Mutating a minibinder against Internal virion protein A

The target is Internal virion protein A.

Target sequence: MRLIKATEAHLKAAAADLCASDLQEFHCMKAGRDPRDVLPEAIDEHAQAIVVGSLVLAVGGHTNLGIWFVTTNVVHMLTRAERFQFYRLLKQNLERVKQRSPSPKTNWVSVDNHAHIRLLTKLGASFNEGIFMSPAGFAFKQFWL

Starting binder sequence: MTKTQKFITHMFRIVVEHLKKKGLDPKDDKIMDKYAHVFGLKDWEEMKEWIEAEGLEYLLDEI

All structures and binding changes here are computed predictions, not experimental observations.

Round 1. L41E replaces a binder loop leucine that rests against target M29. The variant's predicted engagement with the target fades, and the starting design remains the running best. The model cannot place the variant with confidence, so there are no new contacts to read. A charged carboxylate is probably a poor substitute for a nonpolar side chain beside methionine.

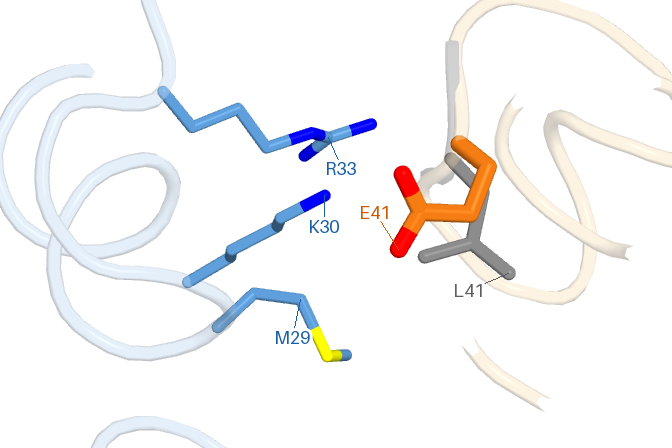
L41E with target M29, K30 and R33, showing the old side chain in gray, the new one in orange and target residues in blue. The close-ups each come from a single predicted structure, whose polar contacts are dashed; the description keeps to bonds found in a majority of the models.

Round 2. K42E reverses the charge of the next loop residue, which only grazes target R33, D37 and V38. By the model's reckoning, the variant is about as good a binder as the running best, and it is not kept. The glutamate still brushes target R33 and V38. Binder F39 gains contact with target L65, G66 and T106, while binder T4 loses target F132. Position 42 may be too peripheral for its charge to matter.

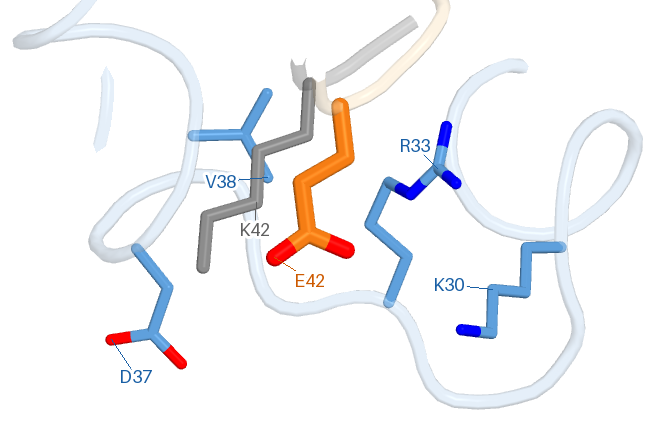
K42E with target K30, R33, D37 and V38.

Round 3. H10Q changes a helix 1 histidine that has no consistent contact with the target. Following this mutation, the binder is predicted to bind much more tightly, and it becomes the running best. The glutamine finds no steady partner either, although binder F39 now lies against target L65 and T106. Those contacts also appear in round 2 without benefit, so they do not explain the gain.

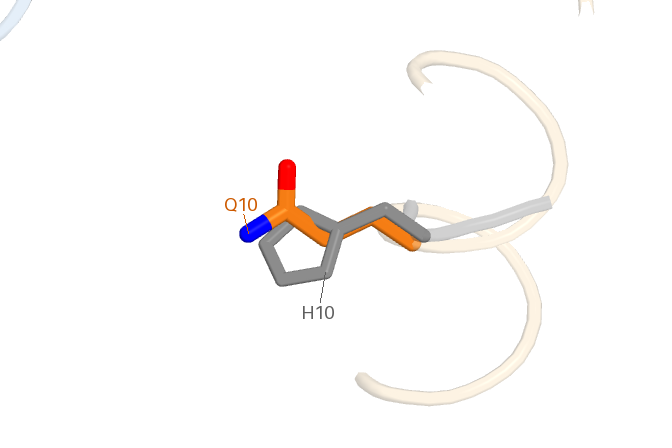
H10Q, with no target residue near enough to be drawn.

Round 4. I14K and H37D come together. In helix 1, I14 touches target L65; in helix 2, H37 leans on target E41 and A42 and hydrogen-bonds to the E41 backbone. If both are introduced, binding is expected to weaken greatly, and the pair is dropped. No reliable bound structure emerges. Lysine may spoil a hydrophobic contact, and aspartate may be repelled by target E41, but their effects cannot be separated.

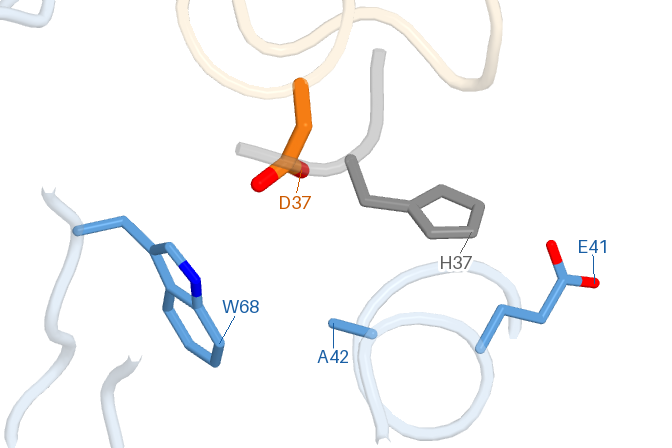
H37D with target E41, A42 and W68.

Round 5. H18F swaps a helix 1 histidine lying against target N64 for phenylalanine. The variant's modelled hold on the target loosens, so H18 stays. Phenylalanine still touches N64, and the contacts alone do not account for the loss. One possibility is that the asparagine's amide prefers a polar ring capable of hydrogen bonding, as binder H18 does with it in the starting design.

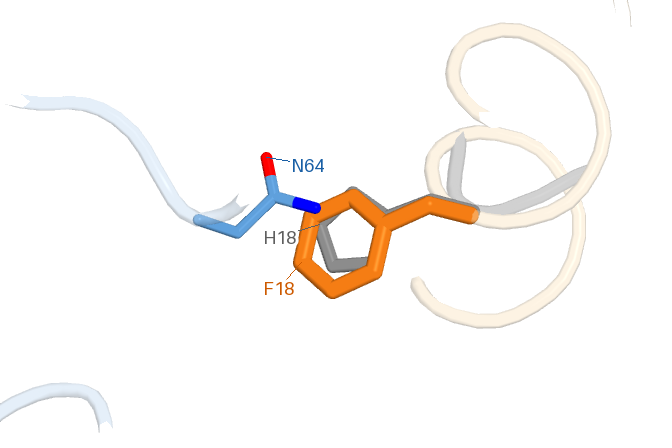
H18F with target N64.

Round 6. K34Y and F39T both alter helix 2. K34 forms a salt bridge with target E45, while F39 sits against target L65, T106 and N107 and hydrogen-bonds through its backbone to target W108. The model rates the variant a far weaker binder than the running best, and it is set aside. Its position on the target is uncertain. Losing the charge pair, shrinking a large hydrophobic side chain, or both could be responsible.

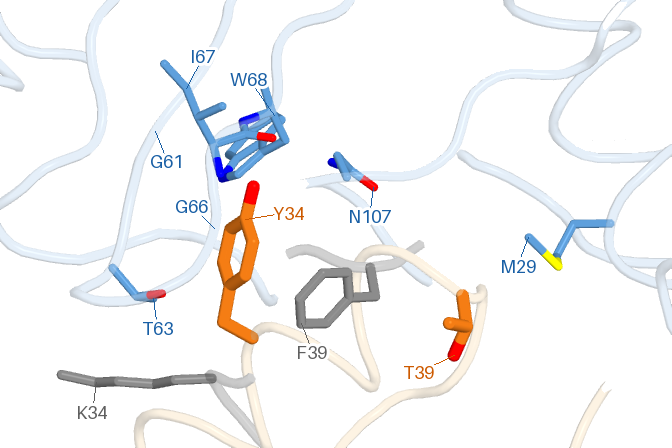
K34Y and F39T with target M29, G61, T63, G66, I67, W68 and N107.

Round 7. K3Q and K22E replace two helix 1 lysines. K3 touches target G130, and K22 has no regular partner. Following these mutations, the binder is expected to bind more tightly, and both join H10Q in the running best. Q3 only skims target G130 and I131, whereas E22 rests on target N64 and hydrogen-bonds to it. Binder M11 shifts from target L65 to W108, binder V15 and H18 pick up L65, and binder H18 and Y35 lose their links to N64. A carboxylate accepting a hydrogen bond from that amide may help, but neither mutation is tested alone.

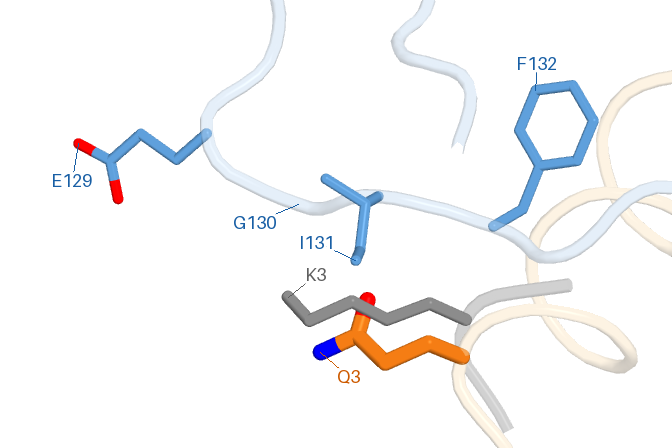
K3Q with target E129, G130, I131 and F132.

Round 8. K34R changes the helix 2 lysine, which now forms salt bridges with target D44 and E45. With arginine introduced, predicted binding stays about the same, and K34 is retained. Arginine keeps both bridges and adds contact with target T63. Either positive side chain seems to satisfy this acidic loop.

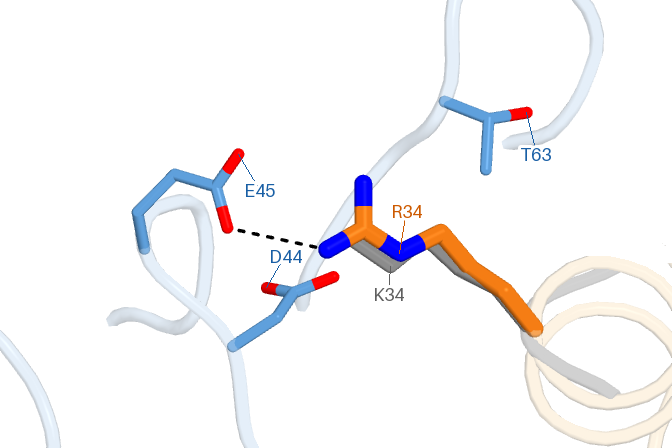
K34R with target D44, E45 and T63.

Round 9. E46K reverses the charge of a helix 3 glutamate that forms salt bridges with target K30 and R33. The variant's computed engagement falls sharply, and the mutation is discarded. The model settles on no dependable arrangement of the complex. Lysine at this basic site probably turns attraction into repulsion.

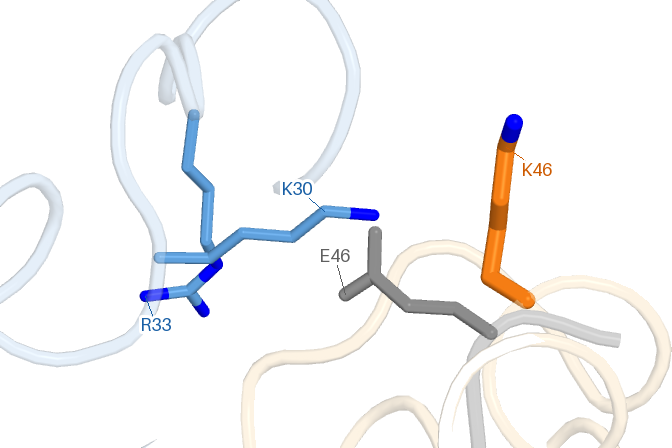
E46K with target K30 and R33.

Round 10. E46N puts a shorter, neutral amide in place of the same glutamate, the partner of target K30 and R33. By the model's reckoning, this is a much weaker binder than the running best, so E46 stays. Again the binder cannot be placed reliably. Because asparagine brings no positive charge, repulsion alone cannot explain both results; the salt bridges themselves appear to matter.

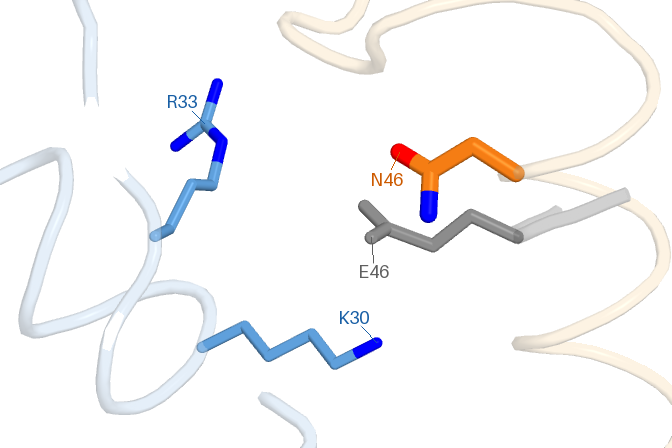
E46N with target K30 and R33.

Round 11. L41M changes the loop leucine beside target M29 to methionine. Following L41M, the binder is predicted to bind about as tightly as the running best, which is unchanged. Methionine meets target P135 instead of M29, and binder W50 loses contact with target S134. Read alongside round 1, this suggests that the position accepts another nonpolar side chain more readily than an acid, even without the M29 contact.

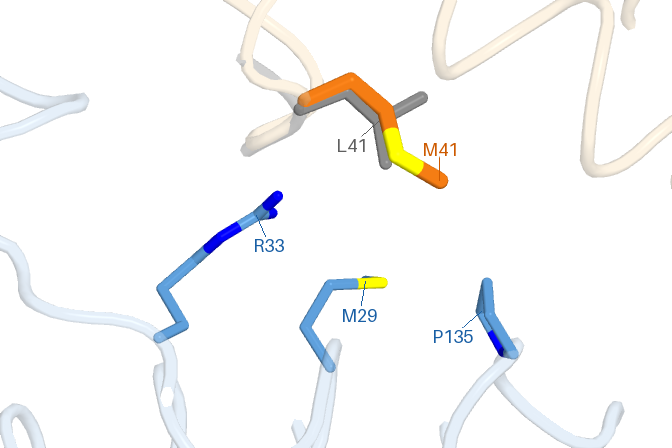
L41M with target M29, R33 and P135.

Round 12. E22R is paired with Y35D. E22 in helix 1 hydrogen-bonds to target N64, and Y35 in helix 2 lies against target T63 and L65. If both are introduced, modelled binding weakens greatly, and neither is kept. R22 touches N64 without the hydrogen bond, D35 trades the ring's packing for a hydrogen bond to T63, and binder H18 loses L65. Reduced cover of that leucine and the lost bond to N64 are both plausible causes.

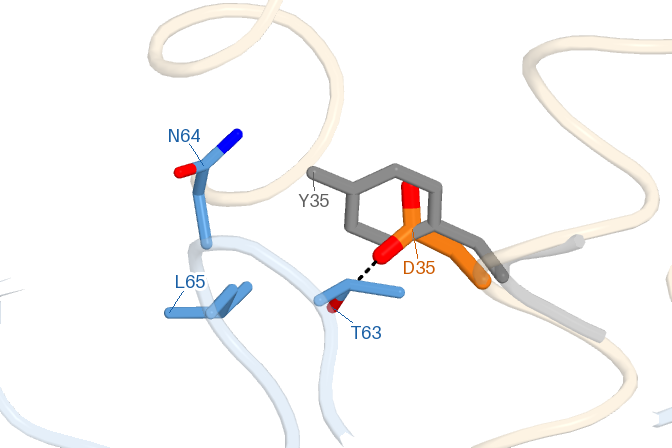
Y35D with target T63, N64 and L65.

Round 13. F7I and E22Y both change helix 1. F7 sits among target W108, F132 and Q142, and E22 hydrogen-bonds to target N64. The variant's predicted engagement drops steeply, leaving the running best in place. I7 reaches only F132, Y22 touches N64 without bonding to it, and binder W50 gains contact with W108. Isoleucine probably fills the aromatic site less well than phenylalanine, although the lost hydrogen bond, shared with round 12, could also be to blame.

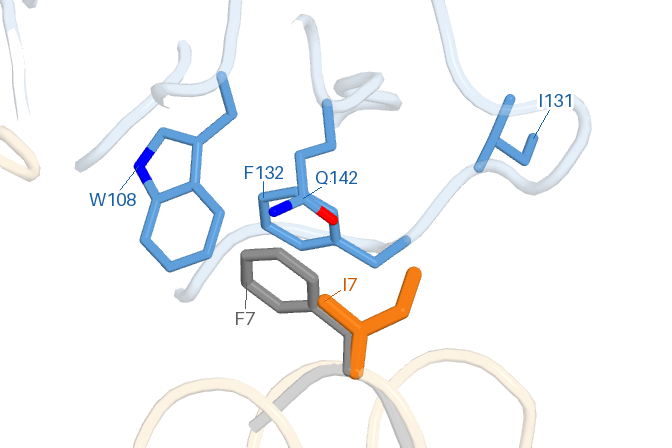
F7I with target W108, I131, F132 and Q142.

Round 14. H37R replaces the helix 2 histidine that contacts target E41 and A42 and hydrogen-bonds to the E41 backbone. The model judges the variant a far stronger binder than the running best, and H37R is carried forward. Arginine lies against E41 without that hydrogen bond. Helix 1 contacts also shift: binder Q3 gains packing and a backbone-to-backbone hydrogen bond with target M133, and binder T4 moves from target F132 to P135. Binder F7 loses target Q142, and binder V15 loses target L65. A positive side chain plausibly suits the acidic E41, though no salt bridge appears and the distant changes may contribute.

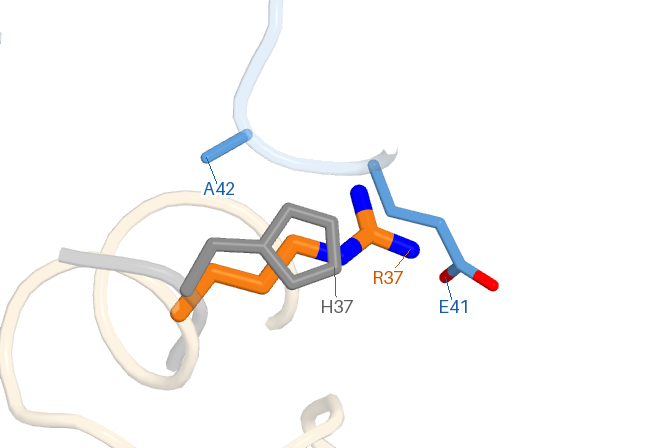
H37R with target E41 and A42.

Round 15. Q10Y is combined with K34R. By now, Q10 in helix 1 touches target W108 and F132 and hydrogen-bonds to target Q142, while K34 in helix 2 forms a salt bridge with target D44 and touches target T63. Following both mutations, the binder is expected to bind about as tightly as the running best, and neither is adopted. Y10 keeps the same neighbours without the hydrogen bond, and R34 adds a bridge to target E45. Binder Q3 loses its backbone bond to target M133, and binder F7 loses target M29 and F140. The gains and losses may offset each other.

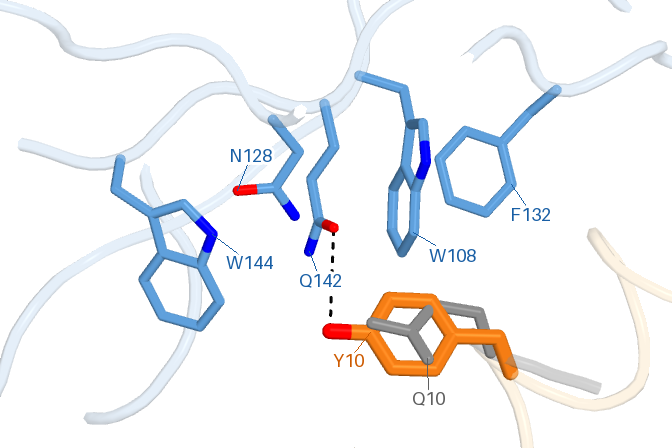
Q10Y with target W108, N128, F132, Q142 and W144.

Round 16. V38K changes a helix 2 valine that nestles against target T63, G66 and W68, with its backbone hydrogen-bonded to target N107. If lysine is introduced, computed binding weakens severely, so the valine stays. The prediction offers no trustworthy placement. A long, charged side chain probably cannot fit a site that suits a compact, nonpolar one.

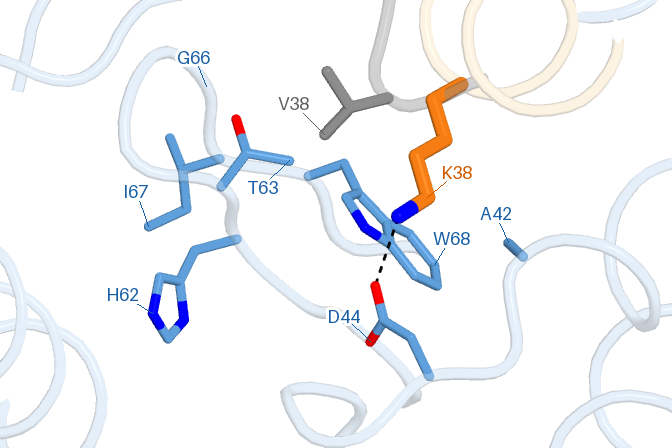
V38K with target A42, D44, H62, T63, G66, I67 and W68.

Round 17. K6L and L41V alter two marginal contacts: K6 in helix 1 grazes target F132, and L41 in the loop now only brushes target R33. The variant's modelled engagement remains roughly steady, and the running best stands. Both new side chains keep the same faint contacts. Leucine at position 6 seems too far from F132 to profit from being hydrophobic, and position 41 again appears to tolerate a nonpolar replacement.

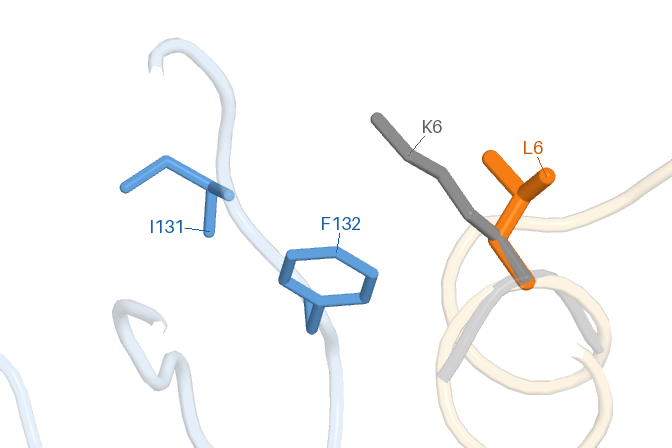
K6L with target I131 and F132.

Round 18. Y35H substitutes a smaller ring for the helix 2 tyrosine on target T63 and L65. By the model's reckoning, the variant binds about as well as the running best, and Y35 is retained. Histidine keeps both contacts, although binder V38 loses target T63 and binder F39 loses target G66. Either ring appears to supply the packing that aspartate lacks in round 12.

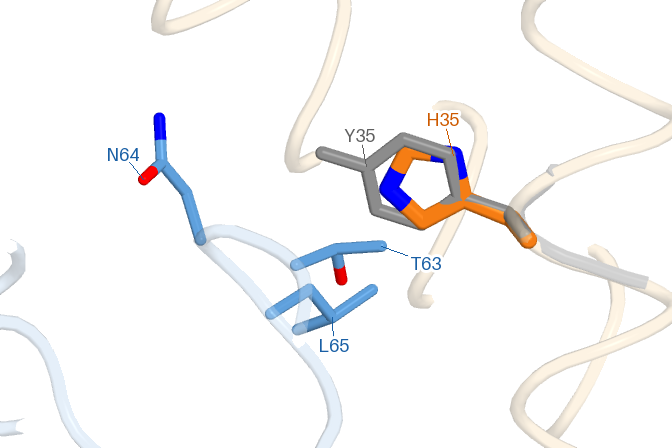
Y35H with target T63, N64 and L65.

Round 19. Q3E adds a negative charge near the start of helix 1, where Q3 rests on target M133 and their backbones share a hydrogen bond. Following Q3E, the binder is predicted to bind about as tightly as the running best, so Q3 stays. Glutamate preserves both interactions, probably because a main-chain bond and packing by a similarly shaped side chain depend little on charge.

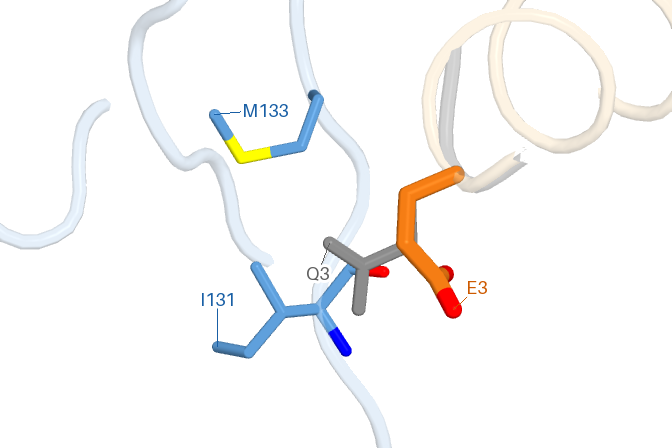
Q3E with target I131 and M133.

The best design overall is the one from round 14, carrying K3Q, H10Q, K22E and H37R. It is predicted to bind far better than the starting design, and its interface is modelled with confidence.

Final binder sequence: MTQTQKFITQMFRIVVEHLKKEGLDPKDDKIMDKYARVFGLKDWEEMKEWIEAEGLEYLLDEI

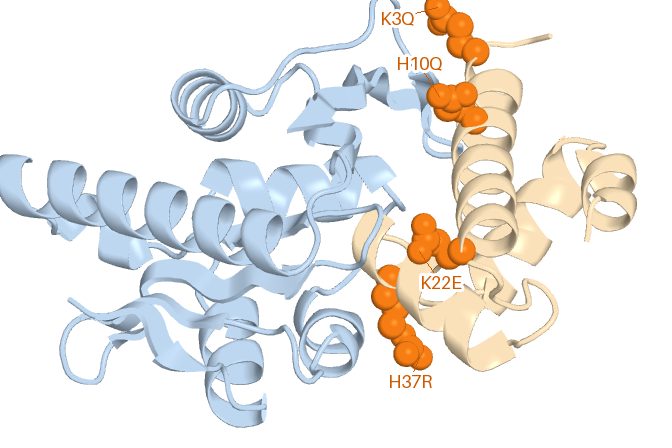
The final complex, with the target in pale blue, the binder in pale orange and side chains that differ from the start as orange spheres.

The predictions favor a hydrophobic centre flanked by matching charges. Binder F7 covers the aromatic patch of target W108, F132 and F140, binder F39 and I14 both meet target L65 and W108, and binder V38 fits against target T63, G66 and W68. A compact nonpolar residue appears to suit position 38. Aromatics at 7 and 39 and a nonpolar residue at 14 also look preferable, though that evidence comes from paired mutations. Around this centre, the model favors glutamate at binder position 46 facing target K30 and R33, and arginine at 37 beside target E41. Lysine and arginine serve about equally at 34, near target D44 and E45.

Along the target's T63 to L65 loop, the predictions favor histidine over phenylalanine at binder position 18 and accept tyrosine or histidine at 35. Glutamine is strongly preferred to histidine at 10, for reasons the contacts leave unclear. Binder E22 is worth retaining, although its effect is never isolated and it has no steady contact in the final complex. Binder positions 3, 6 and 42 appear tolerant. The changes to avoid, by these predictions, are removing the acid at 46, placing lysine at 38 or glutamate at 41, and, less certainly, putting acids at 35 or 37 or shrinking the aromatics at 7 and 39.